How does a protein grip a surface made mostly of loops, where acidic and basic side chains alternate with only small hydrophobic patches? That is the problem this site on a DUF3088 domain-containing protein poses for our 94-residue helical minibinder.

The target: MSLSRDTLFIIKAPFEDRALEGTWFCTSCATMEGALLANPHWANRIDVRRSEFPRPRREIINLIGEGNQSMPVLVLAGGATPPADAKEFEGRYFLDEPKPITRYLAATYGGAGPHP

The starting binder: NIEEIEKEFEEEFKSAPNEEEYAIFLAKELEEILKNGADELKLEKLKEKLILLKEKLKEKYGEKAKSNEKIAAYYNKVREQIKSLGEIVSSKLQ

Folding the sequences together gives this model.
């Protein structure tokens, strides 16, 4: 099933990690929250889904497979032109790092891109 | 697939002389995973084994460590080994 909108998955903060003690936030996901704050119009064009930390991450698995569960991740809409650095799973394209993601969003929807 | 990971853990753990030696075994497995492309599914399985080892350690020694200096030393030593491995695995599995 093809996505109608580019979909960004971000980990909710704070969270617990069973392998570690204490409470945490994901620094890459915090970067995405900052990018959304700087580019509020992106929220009207893409689907932003804030998810719980523990695996399995079933929504992501259903889209891009068990081997690609890391967040943040942008799964491209069906029919999107994937950038050259996009990864692929069964015909779906995705970006799984903050700079590639925000570069793509700025190029596609306008706004401020990631500073080098 | 959690049931299969638990089964594999129990078989491997039985084969190890103790908790510390099993932590060393898992450290070697982690090194191999990282050397061979850091496959996320393998990392996730290793993370679950680390969690299971932490639980076994706490179950066996957690209360006794509060009142026995020798047990506390061993318990904390292995707990720090598990924590170190967990930090590496979790950093790769964001």
């Amino acid at each position: 099933m093809s996505l109608s909108r580019d979909t960004l998955f971000i980990i909710k903060a704070p969270f617990e990690d069973r392998a570690l003690e204490g409470t945490w936030f994901c620094t890459s996901c915090a970067t995405m929250e900052g990018a959304l704050l700087a580019n509020p119009h992106w929220a009207n064009r893409i689907d932003v889904r804030r998810s719980e930390f523990p695996r399995p991450r079933r929504e992501i698995i259903n889209l891009i497979g068990e081997g690609n569960q890391s967040m943040p991740v942008l799964v491209l809409a069906g029919g999107a032109t994937p950038p050259a650095d996009a990864k692929e799973f069964e015909g779906r394209y995705f970006l799984d790092e903050p700079k590639p993601i925000t570069r793509y969003l700025a190029a596609t929807y306008g706004g401020a891109g990631p500073h080098p | 697939n959690i049931e299969e990971i638990e089964k594999e853990f129990e078989e491997e753990f039985k084969s190890a002389p103790n908790e510390e030696e099993y932590a060393i075994f898992l450290a070697k497995e982690l090194e191999e995973i990282l050397k061979n492309g850091a496959d996320e599914l393998k990392l996730e399985k290793l993370k679950e084994k680390l969690i299971l080892l932490k639980e076994k350690l706490k179950e066996k020694y957690g209360e006794k460590a509060k009142s026995n200096e020798k047990i506390a030393a061993y318990y904390n030593k292995v707990r720090e080994q598990i924590k170190s491995l967990g930090e590496i695995v979790s950093s790769k599995l964001q």

Every structure and outcome here is computed, and none has been tested at the bench.

At the outset, the binder's helices 3 and 4 meet the target's Asp17 to Leu20 loop, its Arg55 and the loop around its Ser70. Each round makes one or two swaps in the parent sequence, meaning the best binder so far.

## Round 1: position 40

Glutamine in place of Glu40, in helix 3, leaves predicted affinity about the same. The salt bridge to target Arg55 becomes a hydrogen bond, and the bond to target Ser70 survives, so the charge seems dispensable. The parent sequence stays.

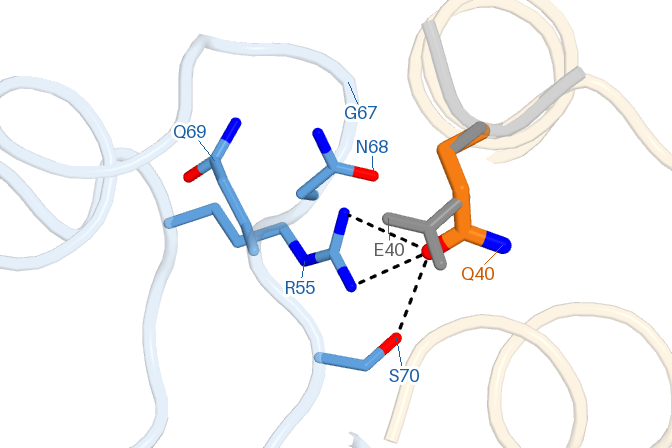
Glutamine (orange) in place of Glu40 (gray), with target residues including Arg55 and Ser70 in blue. These views use one predicted model apiece and draw its polar contacts as dashes; some don't hold up in repeat predictions, and the text doesn't count them.

## Round 2: positions 41 and 93

With tryptophan in place of Leu41 and glutamate in place of Leu93, predicted affinity is lower. On helix 3, tryptophan loses leucine's contact with target Glu66 and Gly67. On helix 4, glutamate brings negative charge near target Asp17. Either could be responsible.

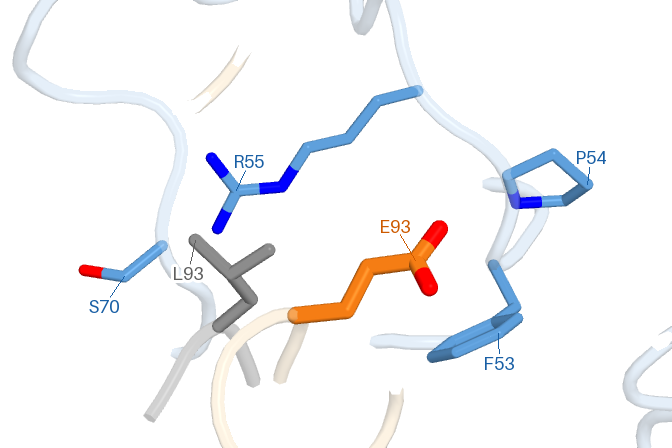
Glutamate in place of Leu93, with target Phe53 and Arg55.

## Round 3: position 51

Tryptophan in place of Ile51, in helix 3, is computed to be strongly unfavorable. Isoleucine rests against target Arg18 and Ala19, while tryptophan touches only the arginine. The ring is probably too bulky to settle against this loop.

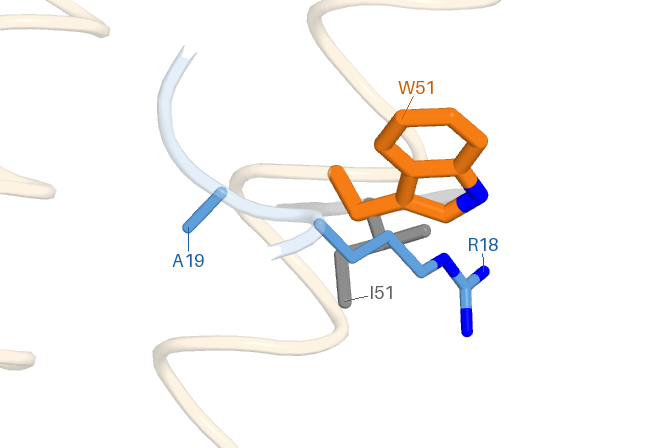
Tryptophan in place of Ile51, with target Arg18 and Ala19.

## Round 4: position 47

Glutamate in place of Lys47, in helix 3, is computed to be roughly neutral and is not kept. Contact with target Ala19 remains, but a salt bridge to target Asp17 gives way to neighboring like charges. Perhaps that bridge is worth little, or new contacts from binder Glu40 and Leu93 compensate.

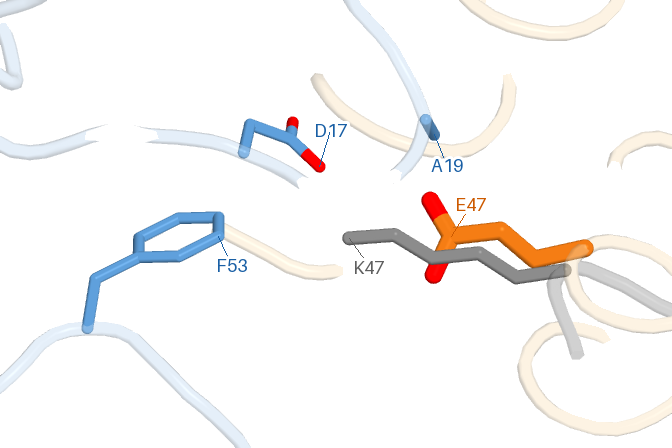
Glutamate in place of Lys47, with target Asp17 and Ala19.

## Round 5: positions 40 and 47

With leucine in place of Glu40 and isoleucine in place of Lys47, the modelled interface deteriorates sharply. The binder can no longer be placed reliably, so we have no new contacts to read. Leaving target Arg55 and Asp17 without these polar partners is a plausible cause.

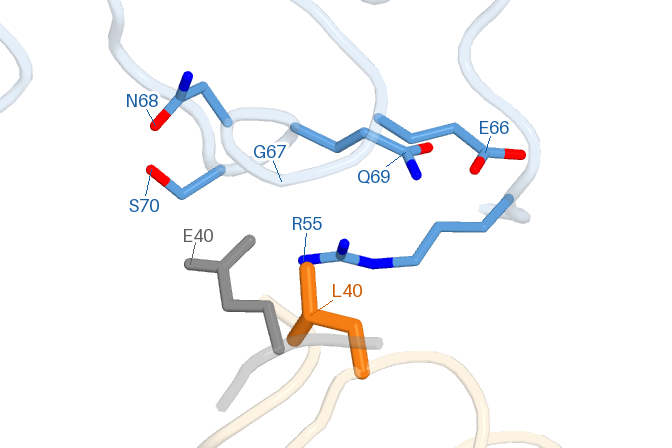
Leucine in place of Glu40, with target Arg55 and Ser70.

## Round 6: positions 48 and 51

Aspartate in place of both Glu48 and Ile51 gives much lower predicted affinity. Again the binding arrangement is uncertain. In the parent sequence, Glu48 pairs with target Arg18 while Ile51 lies against it, and two short acids may be unable to reproduce that fit.

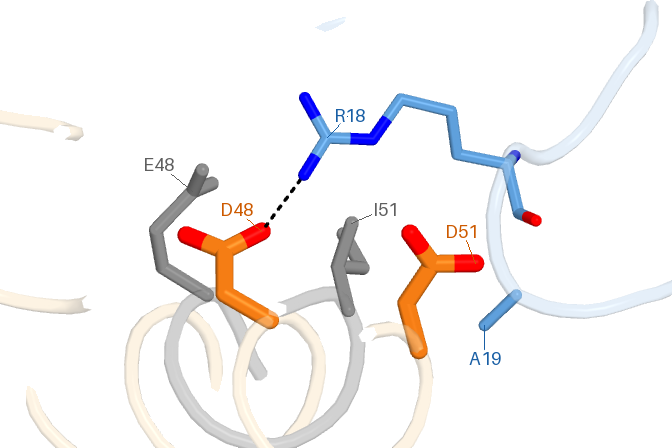
Aspartate in place of Glu48 and Ile51, with target Arg18 and Ala19.

## Round 7: position 48

Glutamine in place of Glu48 hardly moves predicted affinity, and the parent sequence stands. The salt bridge to target Arg18 disappears, while binder Lys54 gains a hydrogen bond to the backbone of target Leu20. This charge pair also looks expendable.

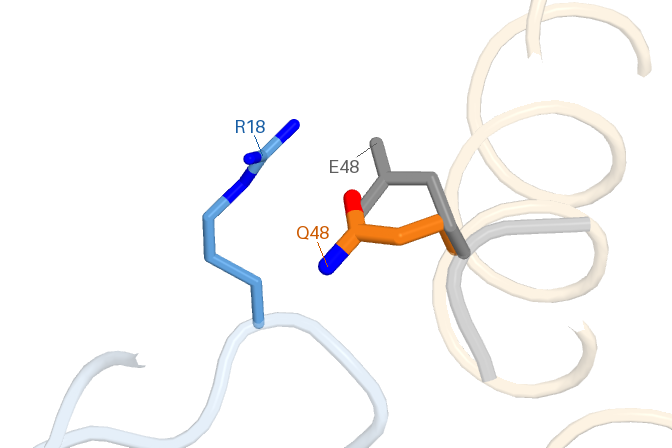
Glutamine in place of Glu48, with target Arg18.

## Round 8: position 93

Arginine in place of Leu93 is computed to be unfavorable. It keeps leucine's packing and backbone hydrogen bond with target Arg55, but puts two positive charges together. Both charges have now appeared here in poorer designs, suggesting that an uncharged side chain fits better.

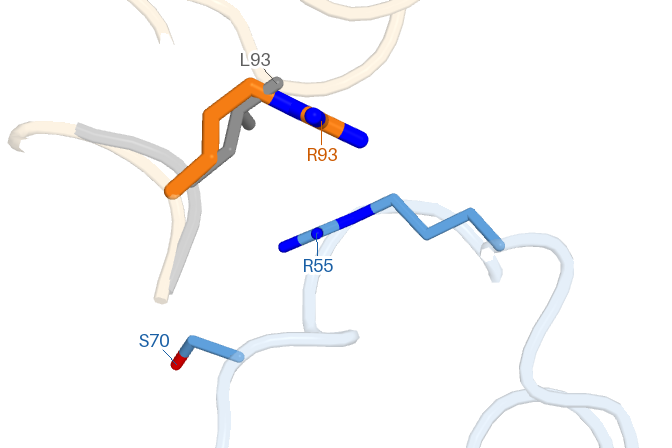
Arginine in place of Leu93, with target Arg55 and Ser70.

## Round 9: position 47

With tyrosine in place of Lys47, predicted affinity is higher. Tyrosine trades the salt bridge to target Asp17 for a hydrogen bond, adds another to the backbone of target Arg18, and still touches target Ala19. A rigid ring with a polar tip seems to suit this mixed surface. Tyr47 joins the parent sequence.

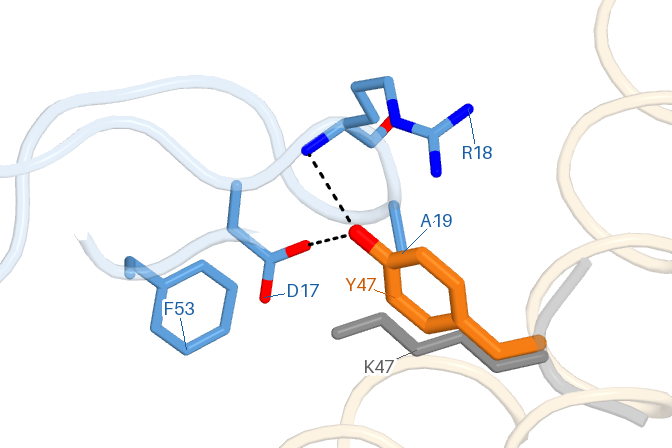
Tyrosine in place of Lys47, with target Asp17, Arg18 and Ala19.

## Round 10: positions 51 and 54

Threonine in place of Ile51, together with aspartate in place of Lys54, is computed to be highly unfavorable. Threonine still touches target Arg18 and Ala19, though it offers less nonpolar surface. Aspartate cannot donate lysine's hydrogen bond to the backbone of target Arg18. We cannot separate the two effects.

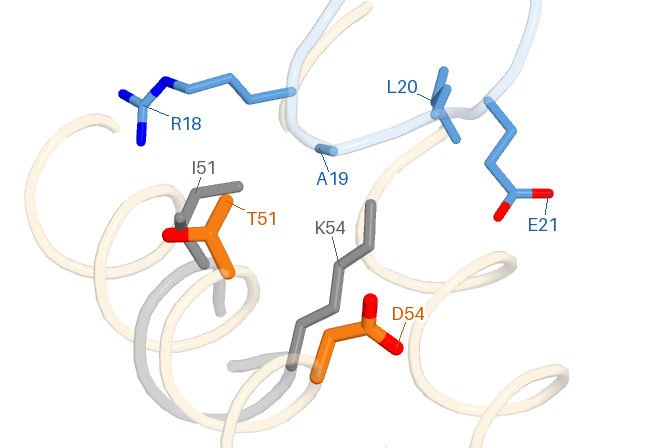
Threonine in place of Ile51 and aspartate in place of Lys54, with target Arg18 through Glu21.

## Round 11: position 40

Glutamine in place of Glu40, now alongside Tyr47, leaves predicted affinity essentially level and is not adopted. A hydrogen bond replaces the salt bridge to target Arg55, and bonds to target Gln69 and Ser70 vanish, apparently at little cost.

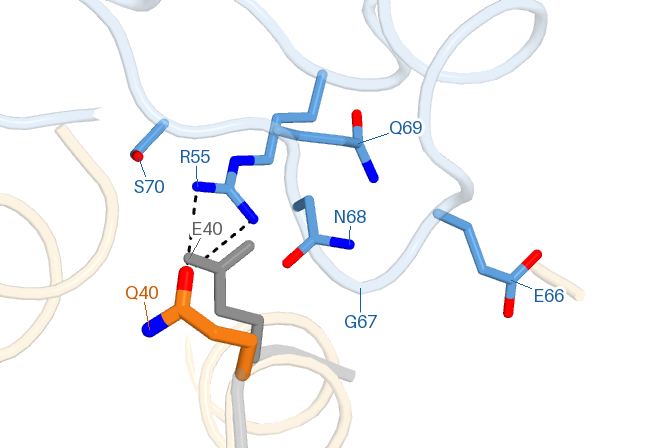
Glutamine in place of Glu40, with target Arg55, Gln69 and Ser70.

## Round 12: position 90

Put methionine in place of Ser90, in helix 4, and the modelled interface deteriorates severely. Methionine reaches target Phe53 but gives up serine's hydrogen bond to target Asp17. Binder Glu44 also loses its salt bridge to target Arg55. The added packing apparently cannot repay the polar losses.

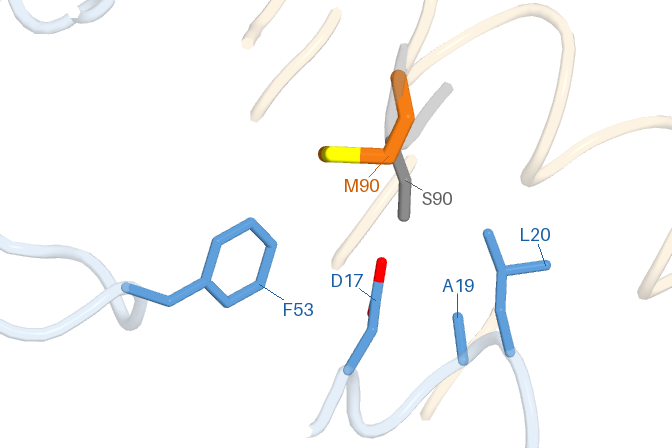
Methionine in place of Ser90, with target Asp17 and Phe53.

## Round 13: position 90

With alanine in place of Ser90, predicted affinity is far lower. Alanine only grazes target Asp17 and Leu20. Since large and small replacements both suffer, the missing hydroxyl is the likely cause, although both also cost binder Tyr47 its bond to the target backbone.

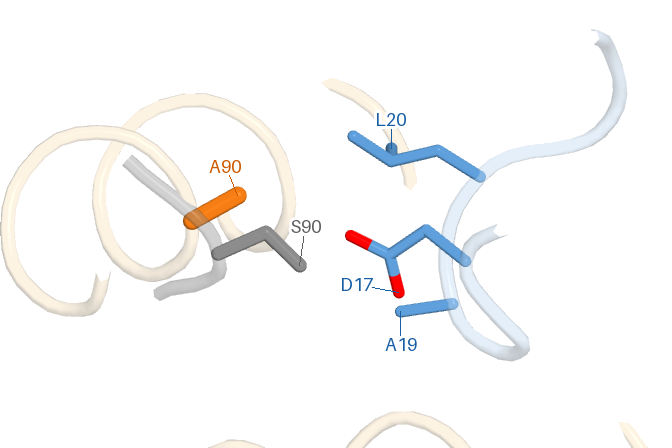
Alanine in place of Ser90, with target Asp17 and Leu20.

## Round 14: positions 40 and 86

With glutamine in place of Glu40 and alanine in place of Gly86, the modelled interface improves. Glutamine again keeps just a hydrogen bond to target Arg55. On helix 4, alanine's methyl settles against target Ala19 and Leu20, which glycine scarcely reaches, and may also steady the helix. Binder Tyr47 loses its bond to the target backbone, so that bond seems optional. Glutamine alone changes little in this same parent sequence, which points to alanine. Both swaps carry forward.

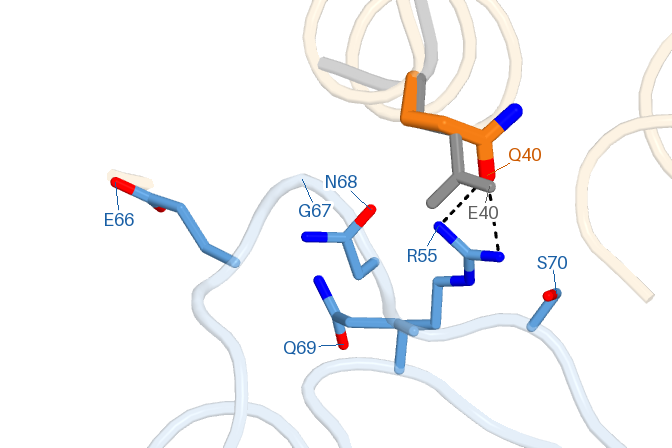
Glutamine in place of Glu40, with target Arg55 and Glu66 through Ser70.

## Round 15: position 52

Phenylalanine in place of Leu52, in helix 3, is computed to be about neutral. Neither side chain makes lasting contact with the target, and the parent sequence keeps leucine.

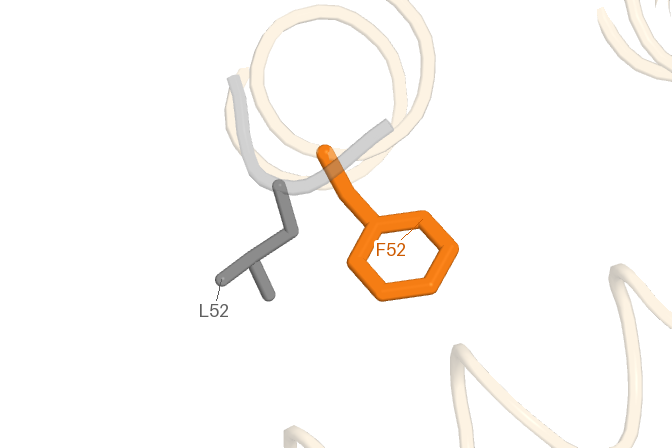
Phenylalanine in place of Leu52, with no target residue near enough to show.

## Round 16: positions 29 and 92

Lysine in place of Glu29 and tyrosine in place of Lys92 leave predicted affinity much as it is. Position 29, in helix 2, stays off the target, and tyrosine, in helix 4, merely brushes target Arg55. The salt bridge to target Arg18 passes from binder Glu48 to binder Glu55. Neither swap is kept.

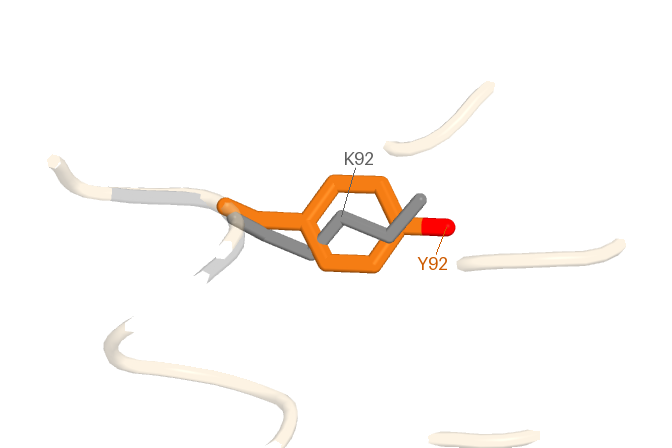
Tyrosine in place of Lys92, with no target residue near enough to show.

## Round 17: positions 41 and 51

With lysine in place of Leu41 and valine in place of Ile51, the modelled interface holds roughly steady. Lysine adds a salt bridge to target Glu66, and valine preserves contact with target Arg18 and Ala19. The smaller hydrophobic group seems tolerated, though a gain could be masking a loss. The parent sequence stays.

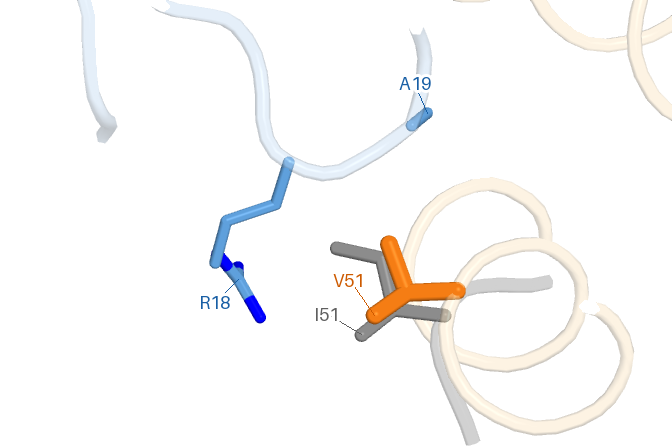
Valine in place of Ile51, with target Arg18 and Ala19.

## Round 18: positions 47 and 87

Glutamine in place of Tyr47, with serine in place of Glu87, gives lower predicted affinity. Glutamine still touches target Ala19 but loses the hydrogen bond to target Asp17. On helix 4, the short serine gives up most of the contact with target Leu20. Either loss may matter.

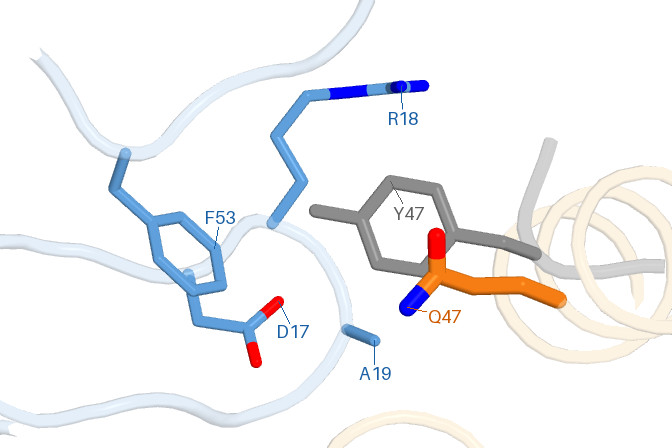
Glutamine in place of Tyr47, with target Asp17 and Ala19.

## What this target wants

The best design comes from round 14. It carries Gln40, Tyr47 and Ala86, its interface is modelled with confidence, and its predicted affinity is far higher than the starting binder's.

Its sequence: NIEEIEKEFEEEFKSAPNEEEYAIFLAKELEEILKNGADQLKLEKLYEKLILLKEKLKEKYGEKAKSNEKIAAYYNKVREQIKSLAEIVSSKLQ

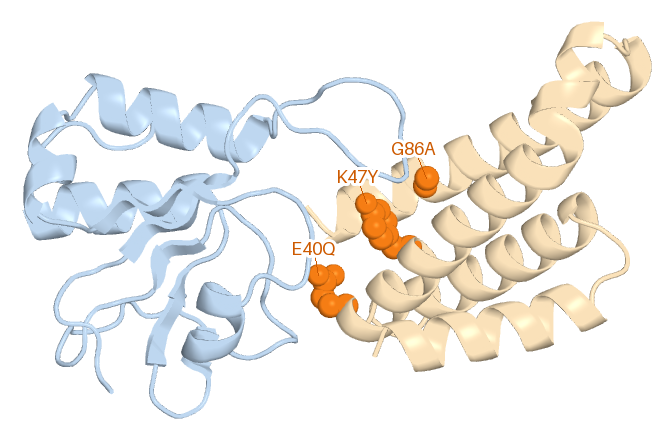
The final complex, with the target pale blue, the binder pale orange and the changed side chains as orange spheres.

The predictions favor a close fit around the target's Asp17 to Leu20 loop. On the binder, that means hydroxyls at 47 and 90 for target Asp17, alanine at 86, and a branched aliphatic side chain at 51. Binder Lys54 and Glu87 seem worth keeping, though each is changed only in a paired swap. Facing target Arg55, the predictions favor a polar residue at binder position 40, either glutamate or glutamine, and leucine at 93.

They disfavor a bulky ring at 51, nonpolar replacements at 90 and arginine at 93. Less certainly, they also disfavor polar groups at 51, glutamate at 93 and aliphatic residues at both 40 and 47. Individual salt bridges appear to matter less here than well-placed hydrogen bonds and snug packing.